# Substitutions in a nanobody against a CinA C-terminal domain-containing protein

A helical glutamate, with leucines, a histidine and a lysine nearby, sat at the centre of the nanobody's site on the CinA C-terminal domain-containing protein from Exobasidiales. All structures and binding outcomes here were computed, not measured.

Target sequence: MSYPTPELQPLLEEIGSLLNETGQTLAIAESTTGGLLSAALLSVNGAAGWYKGGAVLYTLDARSEYAGWTKEDVENYRGPTEGVASTLANGVKKRLNATLCIGEAGIAGPMSPSRRLPPGLTCLAIARDDGPPITKTVMTGVRDRIVNMHAFTEEALKLLHETLTKMKQGNAKL

Starting nanobody: QVQLQESGGGLVQAGGSLRLSCAASGSTISNLIVGWYRQAPGKQREFVAISLLFYKFDAGSVKGRFTISRDNAKNTVYLQMNSLEPEDTAVYYCNVREGVDQYWGQGTQVTVSA

Backbone model:
């Protein structure tokens, strides 16, 4: 199978192992990754034990229906930010009763709504029970839509792995 | 804080091959997006190849002729260039990205003669 690639599989298996070890459950609130993030995670044997569900929130309608965005959220939307990614993650996390949720909001390209919001920009968040969302902004520097969809997925998985690793290290100090 | 040094450029006849190297120092690049770009005289710098953490992509103009790779033990990125054409003549730059930060090398000249 071509997705996920063999190179990605060790990271995905370690994420699954860390989710089991930390007792975390995971929901996905992705937008420009288009389902690649959920597909990668669901390739892991035993995902039923920790995967709570996901939504592809590419459109404002989907954010209202699946992530709990209000009319004010829609009216105030001005493109991807870490705040936007956080609200998507929090909304889906709450609706699926997960302990963690990845939120992703970006611009894959090749077109963008403004020079301030270039292709290759994404904002990531991990919503969690024990603090504010962990956030990151990524700029890939390329305009290619497919390259960017993959880059955003990889950066989201990397951020999740880092977060879970820190959670495990905190538990080990007990 | 990442410093990059390209090497391996030079003069080659059309149809030939070169391998460019980009040695990184100051930080490990194994978990970073890396790429190759080129700039011909009088033209804007253009994308050639990119290595994501787990996927690789190349530009349509070099499709199938150039291959990006890494050696994480040596903290080094490569560009294998095959079936070179005079239109590939350019300065080739290595690029590394982390989050919103980017780092560039000095460039290495590749000249392809007819």
């Amino acid at each position: 199978m071509s997705y996920p690639t063999p190179e990605l599989q060790p990271l995905l298996e370690e994420i699954g192992s860390l989710l089991n070890e930390t007792g975390q459950t995971l929901a996905i609130a992705e937008s420009t990754t288009g389902g690649l993030l959920s597909a990668a995670l669901l390739s892991v044997n035993g995902a039923a034990g920790w995967y709570k569900g996901g939504a592809v929130l590419y459109t404002l309608d989907a954010r209202s229906e699946y992530a709990g965005w209000t009319k004010e959220d829609v009216e105030n939307y001005r493109g991807p930010t870490e705040g936007v990614a956080s609200t998507l993650a929090n909304g889906v996390k709450k609706r699926l009763n997960a302990t963690l949720c990845i939120g992703e909001a970006g611009i894959a390209g090749p077109m963008s709504p403004s020079r301030r919001l270039p292709p290759g920009l994404t904002c990531l968040a991990i919503a969690r029970d024990d603090g504010p969302p962990i956030t990151k902004t990524v700029m890939t520097g390329v305009r290619d839509r497919i390259v960017n969809m993959h880059a955003f997925t990889e950066e989201a998985l990397k951020l999740l792995h880092e977060t879970l690793t820190k959670m495990k290290q905190g538990n080990a100090k007990l | 804080q990442v410093q990059l040094q390209e090497s391996g450029g030079g003069l080659v006849q059309a149809g030939g091959s070169l391998r460019l190297s980009c040695a990184a120092s100051g930080s490990t690049i194994s978990n970073l997006i890396v790429g190759w770009y080129r700039q011909a005289p009088g033209k804007q710098r253009e994308f050639v190849a990119i290595s994501l953490l787990f996927y690789k992509f190349d530009a349509g103009s070099v499709k199938g002729r150039f291959t990006i790779s890494r050696d994480n033990a040596k903290n080094t990125v490569y560009l294998q260039m095959n079936s070179l054409e005079p239109e590939d003549t350019a300065v080739y730059y290595c690029n590394v990205r982390e989050g919103v930060d980017q780092y560039w090398g000095q460039g290495t000249q590749v000249t392809v003669s007819a």

Numbering ran sequentially along each chain, without an antibody scheme. The glutamate, target Glu154, hydrogen-bonded to the backbone of binder Leu53, Phe54 and Tyr55 in CDR2, the second binding loop. CDR1 reached target Lys158 on the same helix, while CDR3 lay along a strand and loop at target Thr137 to Thr140. This design served as the first running best.

## Trial 1

The pair p.Ile33Leu/p.Phe54Gly scored far below the starting design and could not be placed reliably on the target. Binder Ile33 in CDR1 had only grazed the surface, whereas Phe54 had rested against target Glu7, Leu8, Leu11 and Glu154. Glycine removed that ring, plausibly the greater loss, though neither substitution was tested alone.

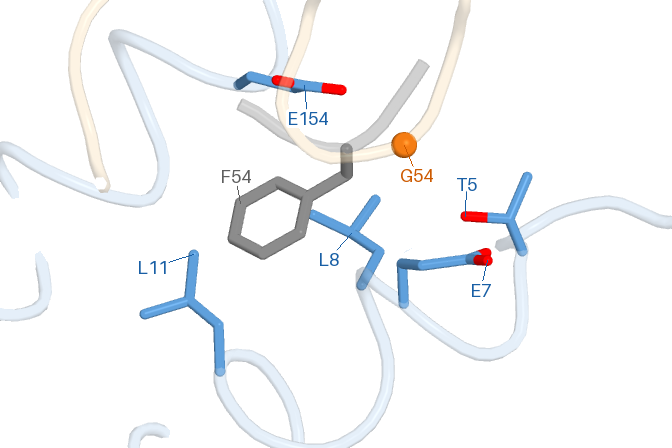
Binder p.Phe54Gly, old side chain gray and new residue orange, with target Glu7, Leu8, Leu11 and Glu154 in blue. Dashes in these pictures mark polar contacts in a single prediction; the discussion ignores those that don't recur across predictions.

## Trial 2

With p.Leu32Gln/p.Tyr55Val/p.Gly99Asp, the design scored far below the running best, and no dependable complex emerged. Binder Leu32 had been peripheral, but Tyr55 had covered target Tyr3, Thr5 and His150, and Gly99 had shared a backbone hydrogen bond with target Met139. Valine's short reach or aspartate's added bulk and charge may have disrupted these contacts.

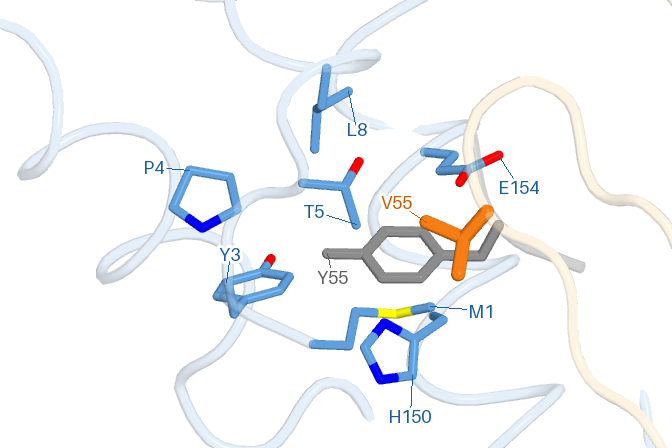
Binder p.Tyr55Val beside target Tyr3, Thr5, His150 and Glu154.

## Trial 3

The variant p.Ile33Val/p.Gly99Leu scored far below the running best. Its position on the target was uncertain. Valine trimmed a marginal CDR1 contact, while leucine added bulk where the CDR3 backbone had met target Met139, perhaps hindering that close approach.

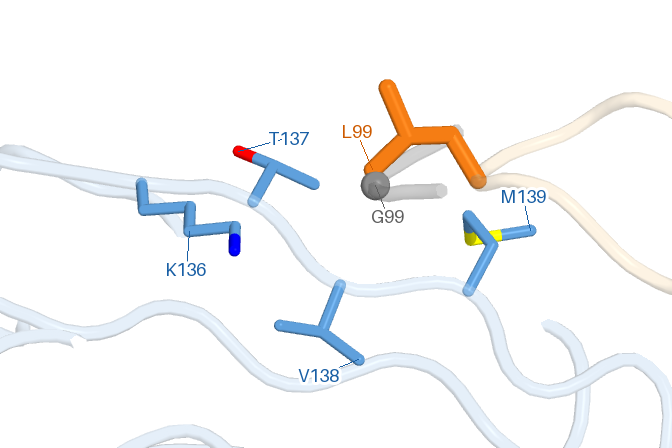
Binder p.Gly99Leu along target Lys136 to Met139.

## Trial 4

Combining p.Leu32Phe/p.Leu53Tyr/p.Phe54Leu gave a design that scored below the running best. Binder Phe32 found no stable partner, Tyr53 added contact with target Leu11, and Glu98 gained a salt bridge to target Lys136. Binder Leu54 kept its backbone bond to target Glu154 but packed only against Leu8. The gains apparently failed to replace the ring's broad coverage.

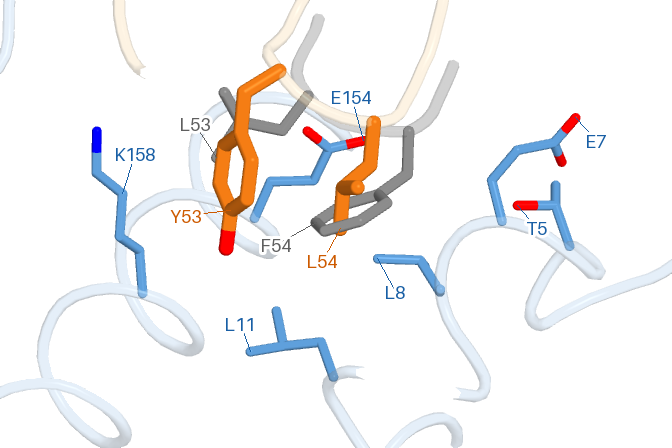
Binder p.Leu53Tyr/p.Phe54Leu near target Leu8, Leu11, Glu154 and Lys158.

## Trial 5

The substitutions p.Phe54Tyr/p.Tyr55Leu scored above the running best and were carried forward. Binder Tyr54 preserved the aromatic packing against target Glu7, Leu8, Leu11 and Glu154. The smaller Leu55 gave up target Tyr3 but retained Thr5 and His150, and both positions kept their backbone bonds to Glu154. These contacts did not explain the improvement.

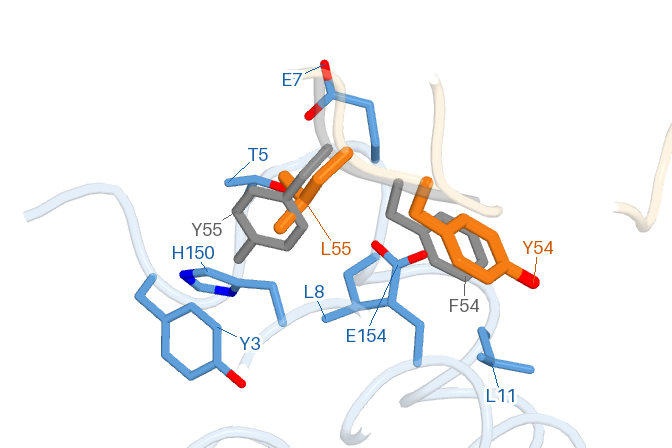
Binder p.Phe54Tyr/p.Tyr55Leu with target Tyr3, Leu8, His150 and Glu154.

## Trial 6

The design carrying p.Phe57Val/p.Arg97Leu/p.Val100Ala scored far below the running best and lacked a credible bound arrangement. Binder Phe57 had covered target Val147 and His150, Arg97 had hydrogen-bonded to the backbone of target Met139 and Thr140, and Val100 had touched target Thr137 and Met139. Each replacement was smaller, and leucine's side chain offered no hydrogen bonds, so both CDR2 and CDR3 probably lost support.

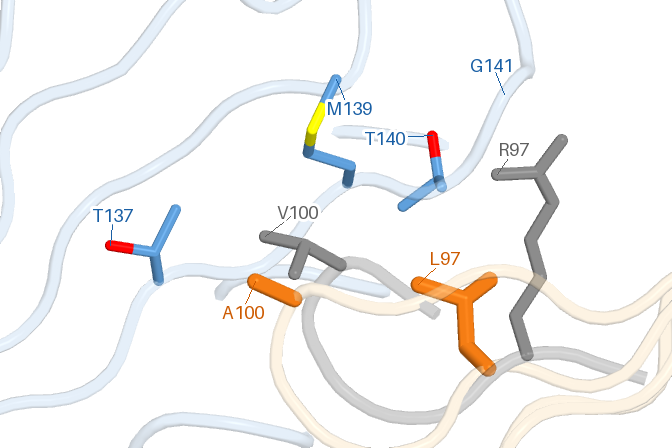
Binder p.Arg97Leu/p.Val100Ala facing target Thr137, Met139 and Thr140.

## Trial 7

With p.Leu52Gly/p.Leu53Thr/p.Gln102Gly, the design scored far above the running best and replaced it. Binder Thr53 kept the backbone bond to target Glu154 and added a hydrogen bond to Lys158, whose charged tip plausibly suited a hydroxyl better than a hydrocarbon. Binder Gly52 surrendered packing against target His150, Ala151 and Glu154, while position 102 made no lasting contact before or after.

Elsewhere, binder Ile33 settled against target Thr140 and Glu155, and Tyr54 reached target Lys158. Binder Leu55 left target Thr5, and Arg97 lost its bond to target Thr140. The benefit could not be assigned to one substitution.

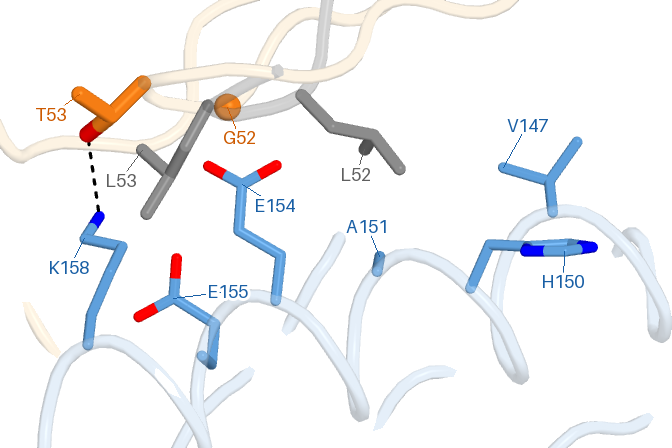
Binder p.Leu52Gly/p.Leu53Thr beside target His150, Ala151, Glu154 and Lys158.

## Trial 8

The set p.Thr28Ser/p.Leu32Lys/p.Gly52Leu scored above the running best and was kept. Restored binder Leu52 packed against target Ala151 and Glu154, although Ile33 lost target Glu155. Neither substituted CDR1 position engaged the target steadily, before or after. Refilling the space over the small alanine was a plausible benefit, but indirect CDR1 effects remained possible.

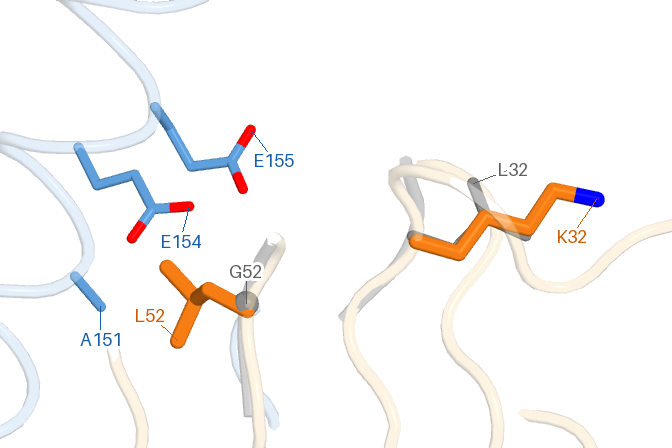
Binder p.Leu32Lys/p.Gly52Leu, shown with target Ala151, Glu154 and Glu155.

## Trial 9

In CDR3, p.Gly99Leu/p.Val100Ile scored below the running best. Binder Gly99 had by then only skimmed the target strand. Leucine there reached target Lys136, and Ile100 added target Met139 to the existing Thr137 contact. The extra packing left the decline unexplained.

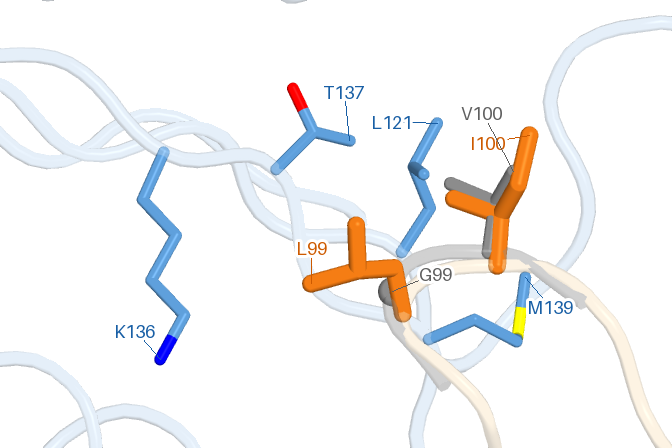
Binder p.Gly99Leu/p.Val100Ile near target Lys136, Thr137 and Met139.

## Trial 10

The CDR2 pair p.Ile50Tyr/p.Phe57Ile scored far below the running best, with no trustworthy placement. Binder Ile50 had contacted target Val142 and Val147, while Phe57 had lain against target Val147 and His150. Moving the aromatic bulk from one position to the other may have spoiled the fit to this largely nonpolar patch.

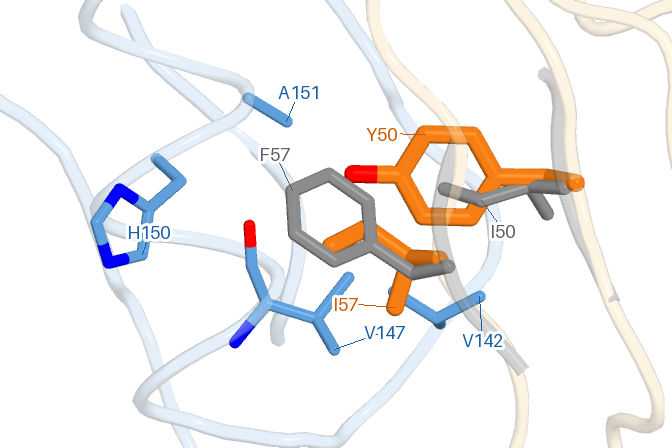
Binder p.Ile50Tyr/p.Phe57Ile overlaid on the earlier design's pose, with target Val142, Val147 and His150.

## Trial 11

After p.Asn31Tyr/p.Arg97His, the design scored below the running best. Binder position 31 kept its bond to target Lys158, which ran through the binder's backbone. His97 still touched target Met139 but lost the hydrogen bond there and the packing against Thr140, suggesting that histidine lacked arginine's reach. Binder Leu55 also parted from target His150.

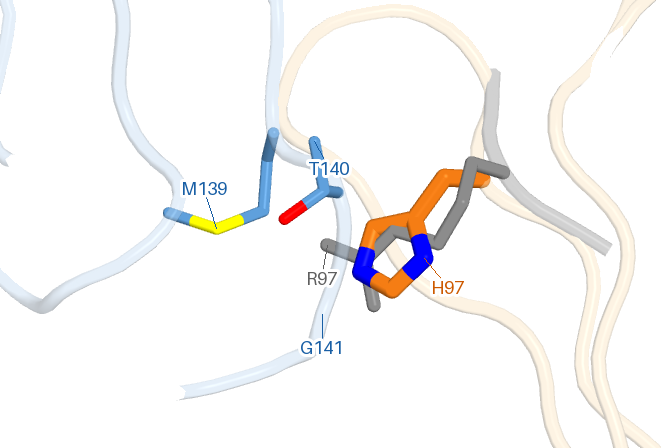
Binder p.Arg97His beside target Met139, Thr140 and Gly141.

## Trial 12

The variant p.Leu52Gln/p.Leu55Phe scored far below the running best. Binder Gln52 added hydrogen bonds to target Glu155 and the Ala151 backbone, Phe55 added target Thr5, and Arg97 gained target Gly141. Contacts alone did not account for the drop. One possibility was that stripping water from the glutamine cost more than its new bonds returned.

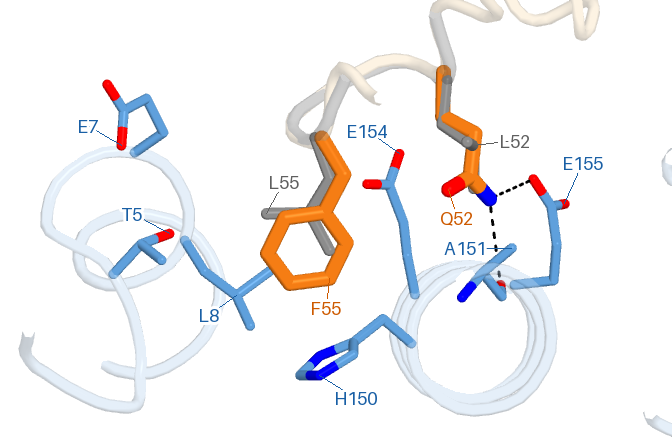
Binder p.Leu52Gln/p.Leu55Phe with target Thr5, Ala151, Glu154 and Glu155.

## Trial 13

Together, p.Asn31Asp/p.Ile33Tyr/p.Arg97Glu scored far below the running best and left the bound geometry unresolved. Binder Asn31 had bonded to target Lys158, Ile33 had rested on target Thr140, and Arg97 had bonded to the target Met139 backbone. A glutamate side chain could not donate that last bond. The bulky tyrosine, or added negative charge near an acidic helix, may also have contributed.

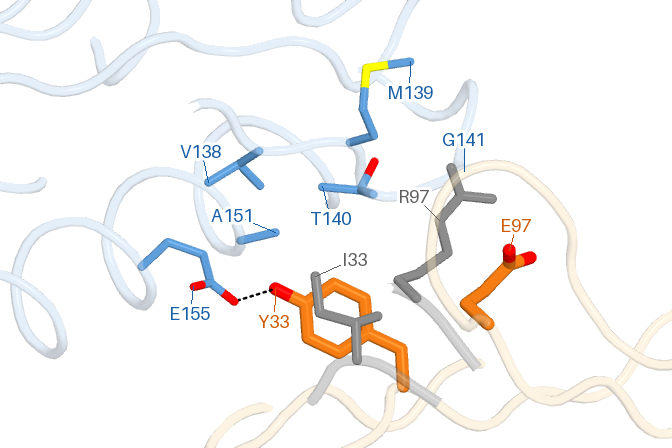
Binder p.Ile33Tyr/p.Arg97Glu near target Met139, Thr140 and Glu155.

## Trial 14

Introducing p.Leu52Ser/p.Leu55Arg/p.Phe57Tyr produced a design that scored far below the running best. Binder Ser52 and Tyr57 hydrogen-bonded to target Glu154, and Arg55 to target His150. However, binder positions 53 and 55 lost their backbone bonds to Glu154, Thr53 released target Lys158, and the leucines' packing against target Ala151 and Leu8 disappeared. The new polar contacts seemed a poor exchange.

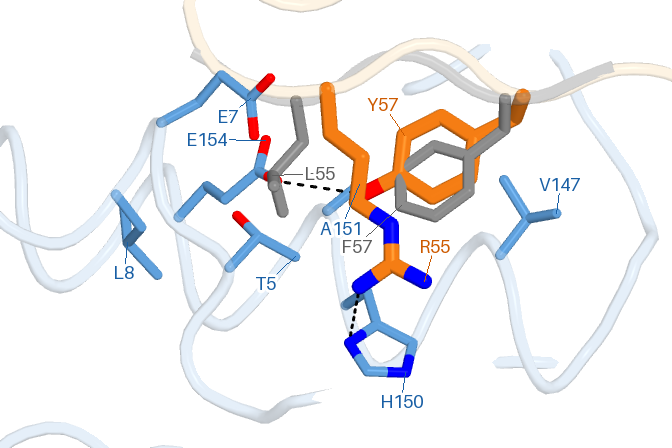
Binder p.Leu55Arg/p.Phe57Tyr facing target Leu8, Val147, His150 and Glu154.

## Trial 15

The combination p.Ile33Val/p.Leu52Ile/p.Tyr54Asn scored far below the running best. Binder Asn54 added a hydrogen bond to target Glu154 but packed only against Glu7, abandoning target Leu8, Leu11 and Lys158. Binder Val33 receded from target Thr140, and Thr53 lost its backbone bond to Glu154, while Ile52 gained target Glu155 and Ile50 gained Thr140. As in trials 1 and 4, losing the ring was a likely cause, though not an isolated one.

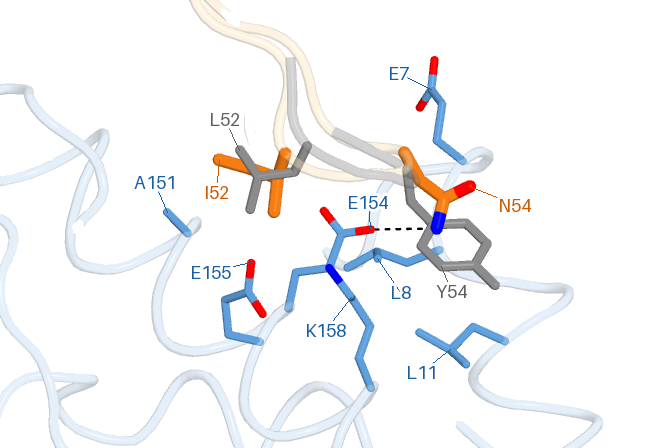
Binder p.Leu52Ile/p.Tyr54Asn beside target Leu8, Leu11, Ala151 and Glu154.

## Trial 16

With p.Leu55Ile/p.Arg97Lys/p.Gly99Arg, the nanobody scored far below the running best. Binder Ile55 retained leucine's contacts, and Arg99 merely brushed the target strand. Lys97 kept the positive charge but lost the bond to target Met139 and close packing there and at Thr140. Arginine's flat, hydrogen-bonding tip therefore appeared to matter beyond its charge.

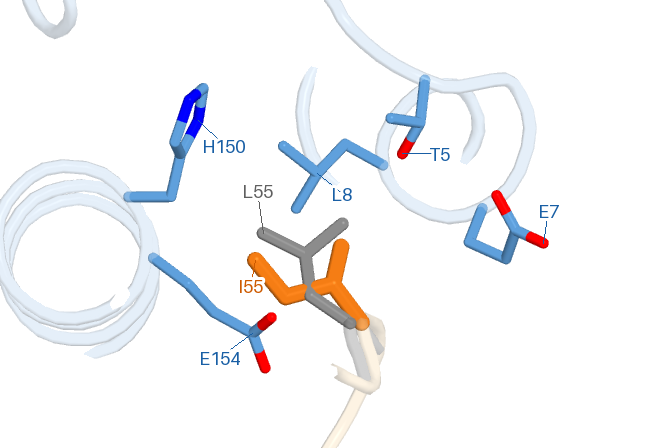
Binder p.Leu55Ile with target Leu8, His150 and Glu154.

## Trial 17

The substitutions p.Leu55Val/p.Phe57Leu/p.Gly99Ala scored below the running best. Binder Val55 kept target Leu8 and the backbone bond to Glu154 but stopped packing against His150 and Glu154. Binder Leu57 added target Ala151 to the ring's former partners, framework Phe47 gained target Val147, and Ala99 stayed marginal. The shorter side chain at 55 may have outweighed those additions.

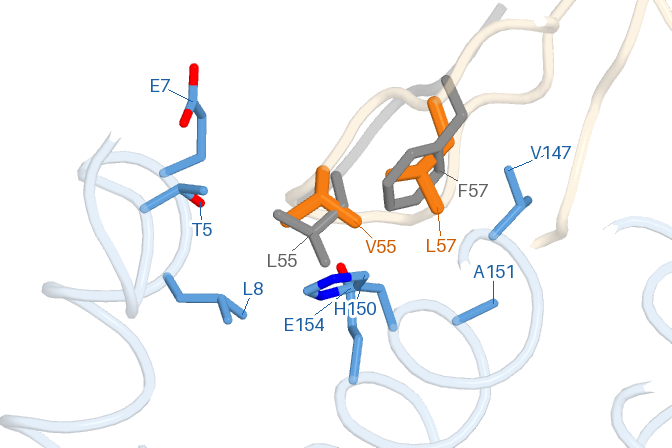
Binder p.Leu55Val/p.Phe57Leu near target Leu8, Val147, His150 and Ala151.

## Trial 18

The reversions p.Thr53Leu/p.Leu55Tyr scored far below the running best. Binder Leu53 lost the hydrogen bond to target Lys158. Tyr55 reached the target's N-terminus, touching Tyr3 and bonding to the Ser2 and Thr5 backbone, but no longer packed against Leu8 or Glu154. Binder Leu52 gained target His150, while Ile50 lost target Val142 and Tyr54 lost target Lys158. The result agreed with trials 5 and 7 without separating the two positions.

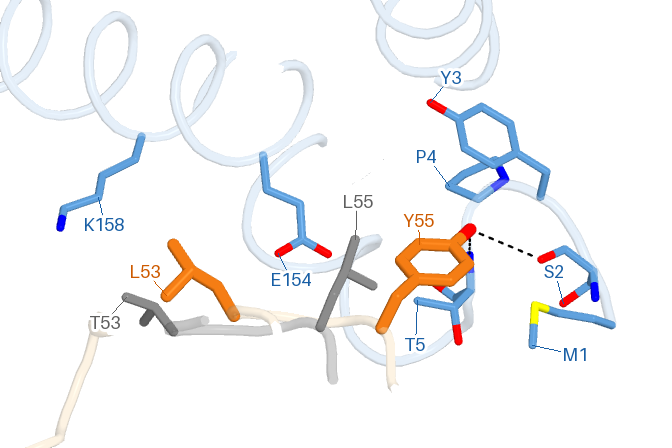
Binder p.Thr53Leu/p.Leu55Tyr with target Ser2, Tyr3, Thr5, Glu154 and Lys158.

## The final design

The overall best came from trial 8 and scored far above the start, with a confidently predicted interface. It carried p.Thr28Ser/p.Leu32Lys/p.Leu53Thr/p.Phe54Tyr/p.Tyr55Leu/p.Gln102Gly.

Final sequence: QVQLQESGGGLVQAGGSLRLSCAASGSSISNKIVGWYRQAPGKQREFVAISLTYLKFDAGSVKGRFTISRDNAKNTVYLQMNSLEPEDTAVYYCNVREGVDGYWGQGTQVTVSA

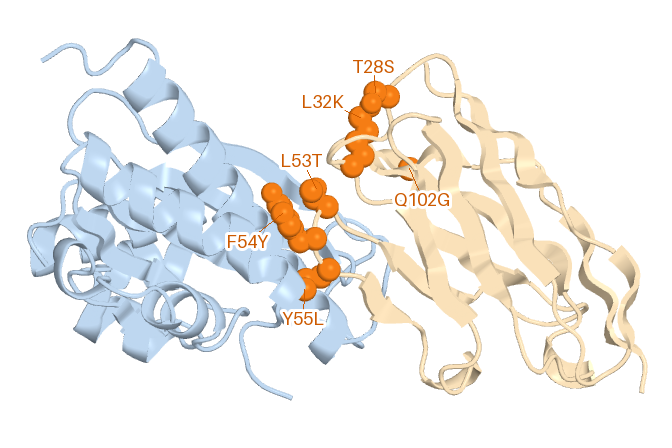
The final complex, target pale blue and binder pale orange, with side chains that differed from the start as orange spheres.

## What the predictions favored

Because substitutions always came in groups, preferences at single positions remained inferences. The predictions favored a CDR2 whose backbone at 53 to 55 hydrogen-bonded to target Glu154. Around that anchor, they preferred a small hydroxyl-bearing threonine at 53 for target Lys158, an aromatic ring at 54 over target Leu8 and Leu11, leucine at 55 against target Leu8 and His150, and leucine at 52 over target Ala151.

Nonpolar binder Phe47, Ile50 and Phe57 covered the patch around target Val142 and Val147. Along the neighbouring strand and loop, Arg97 bonded to the target Met139 backbone and framework Tyr37 to that of target Gly141, with Ile33 against target Thr140 and Val100 against target Thr137.

The predictions disfavored designs that removed the ring at binder position 54, replaced Ile33, Phe57 or Arg97, gave Gly99 a side chain, or put polar residues in place of the CDR2 leucines. Extra contacts alone did not ensure better predicted binding, which went with keeping the backbone bonds to target Glu154 and the close nonpolar packing around them.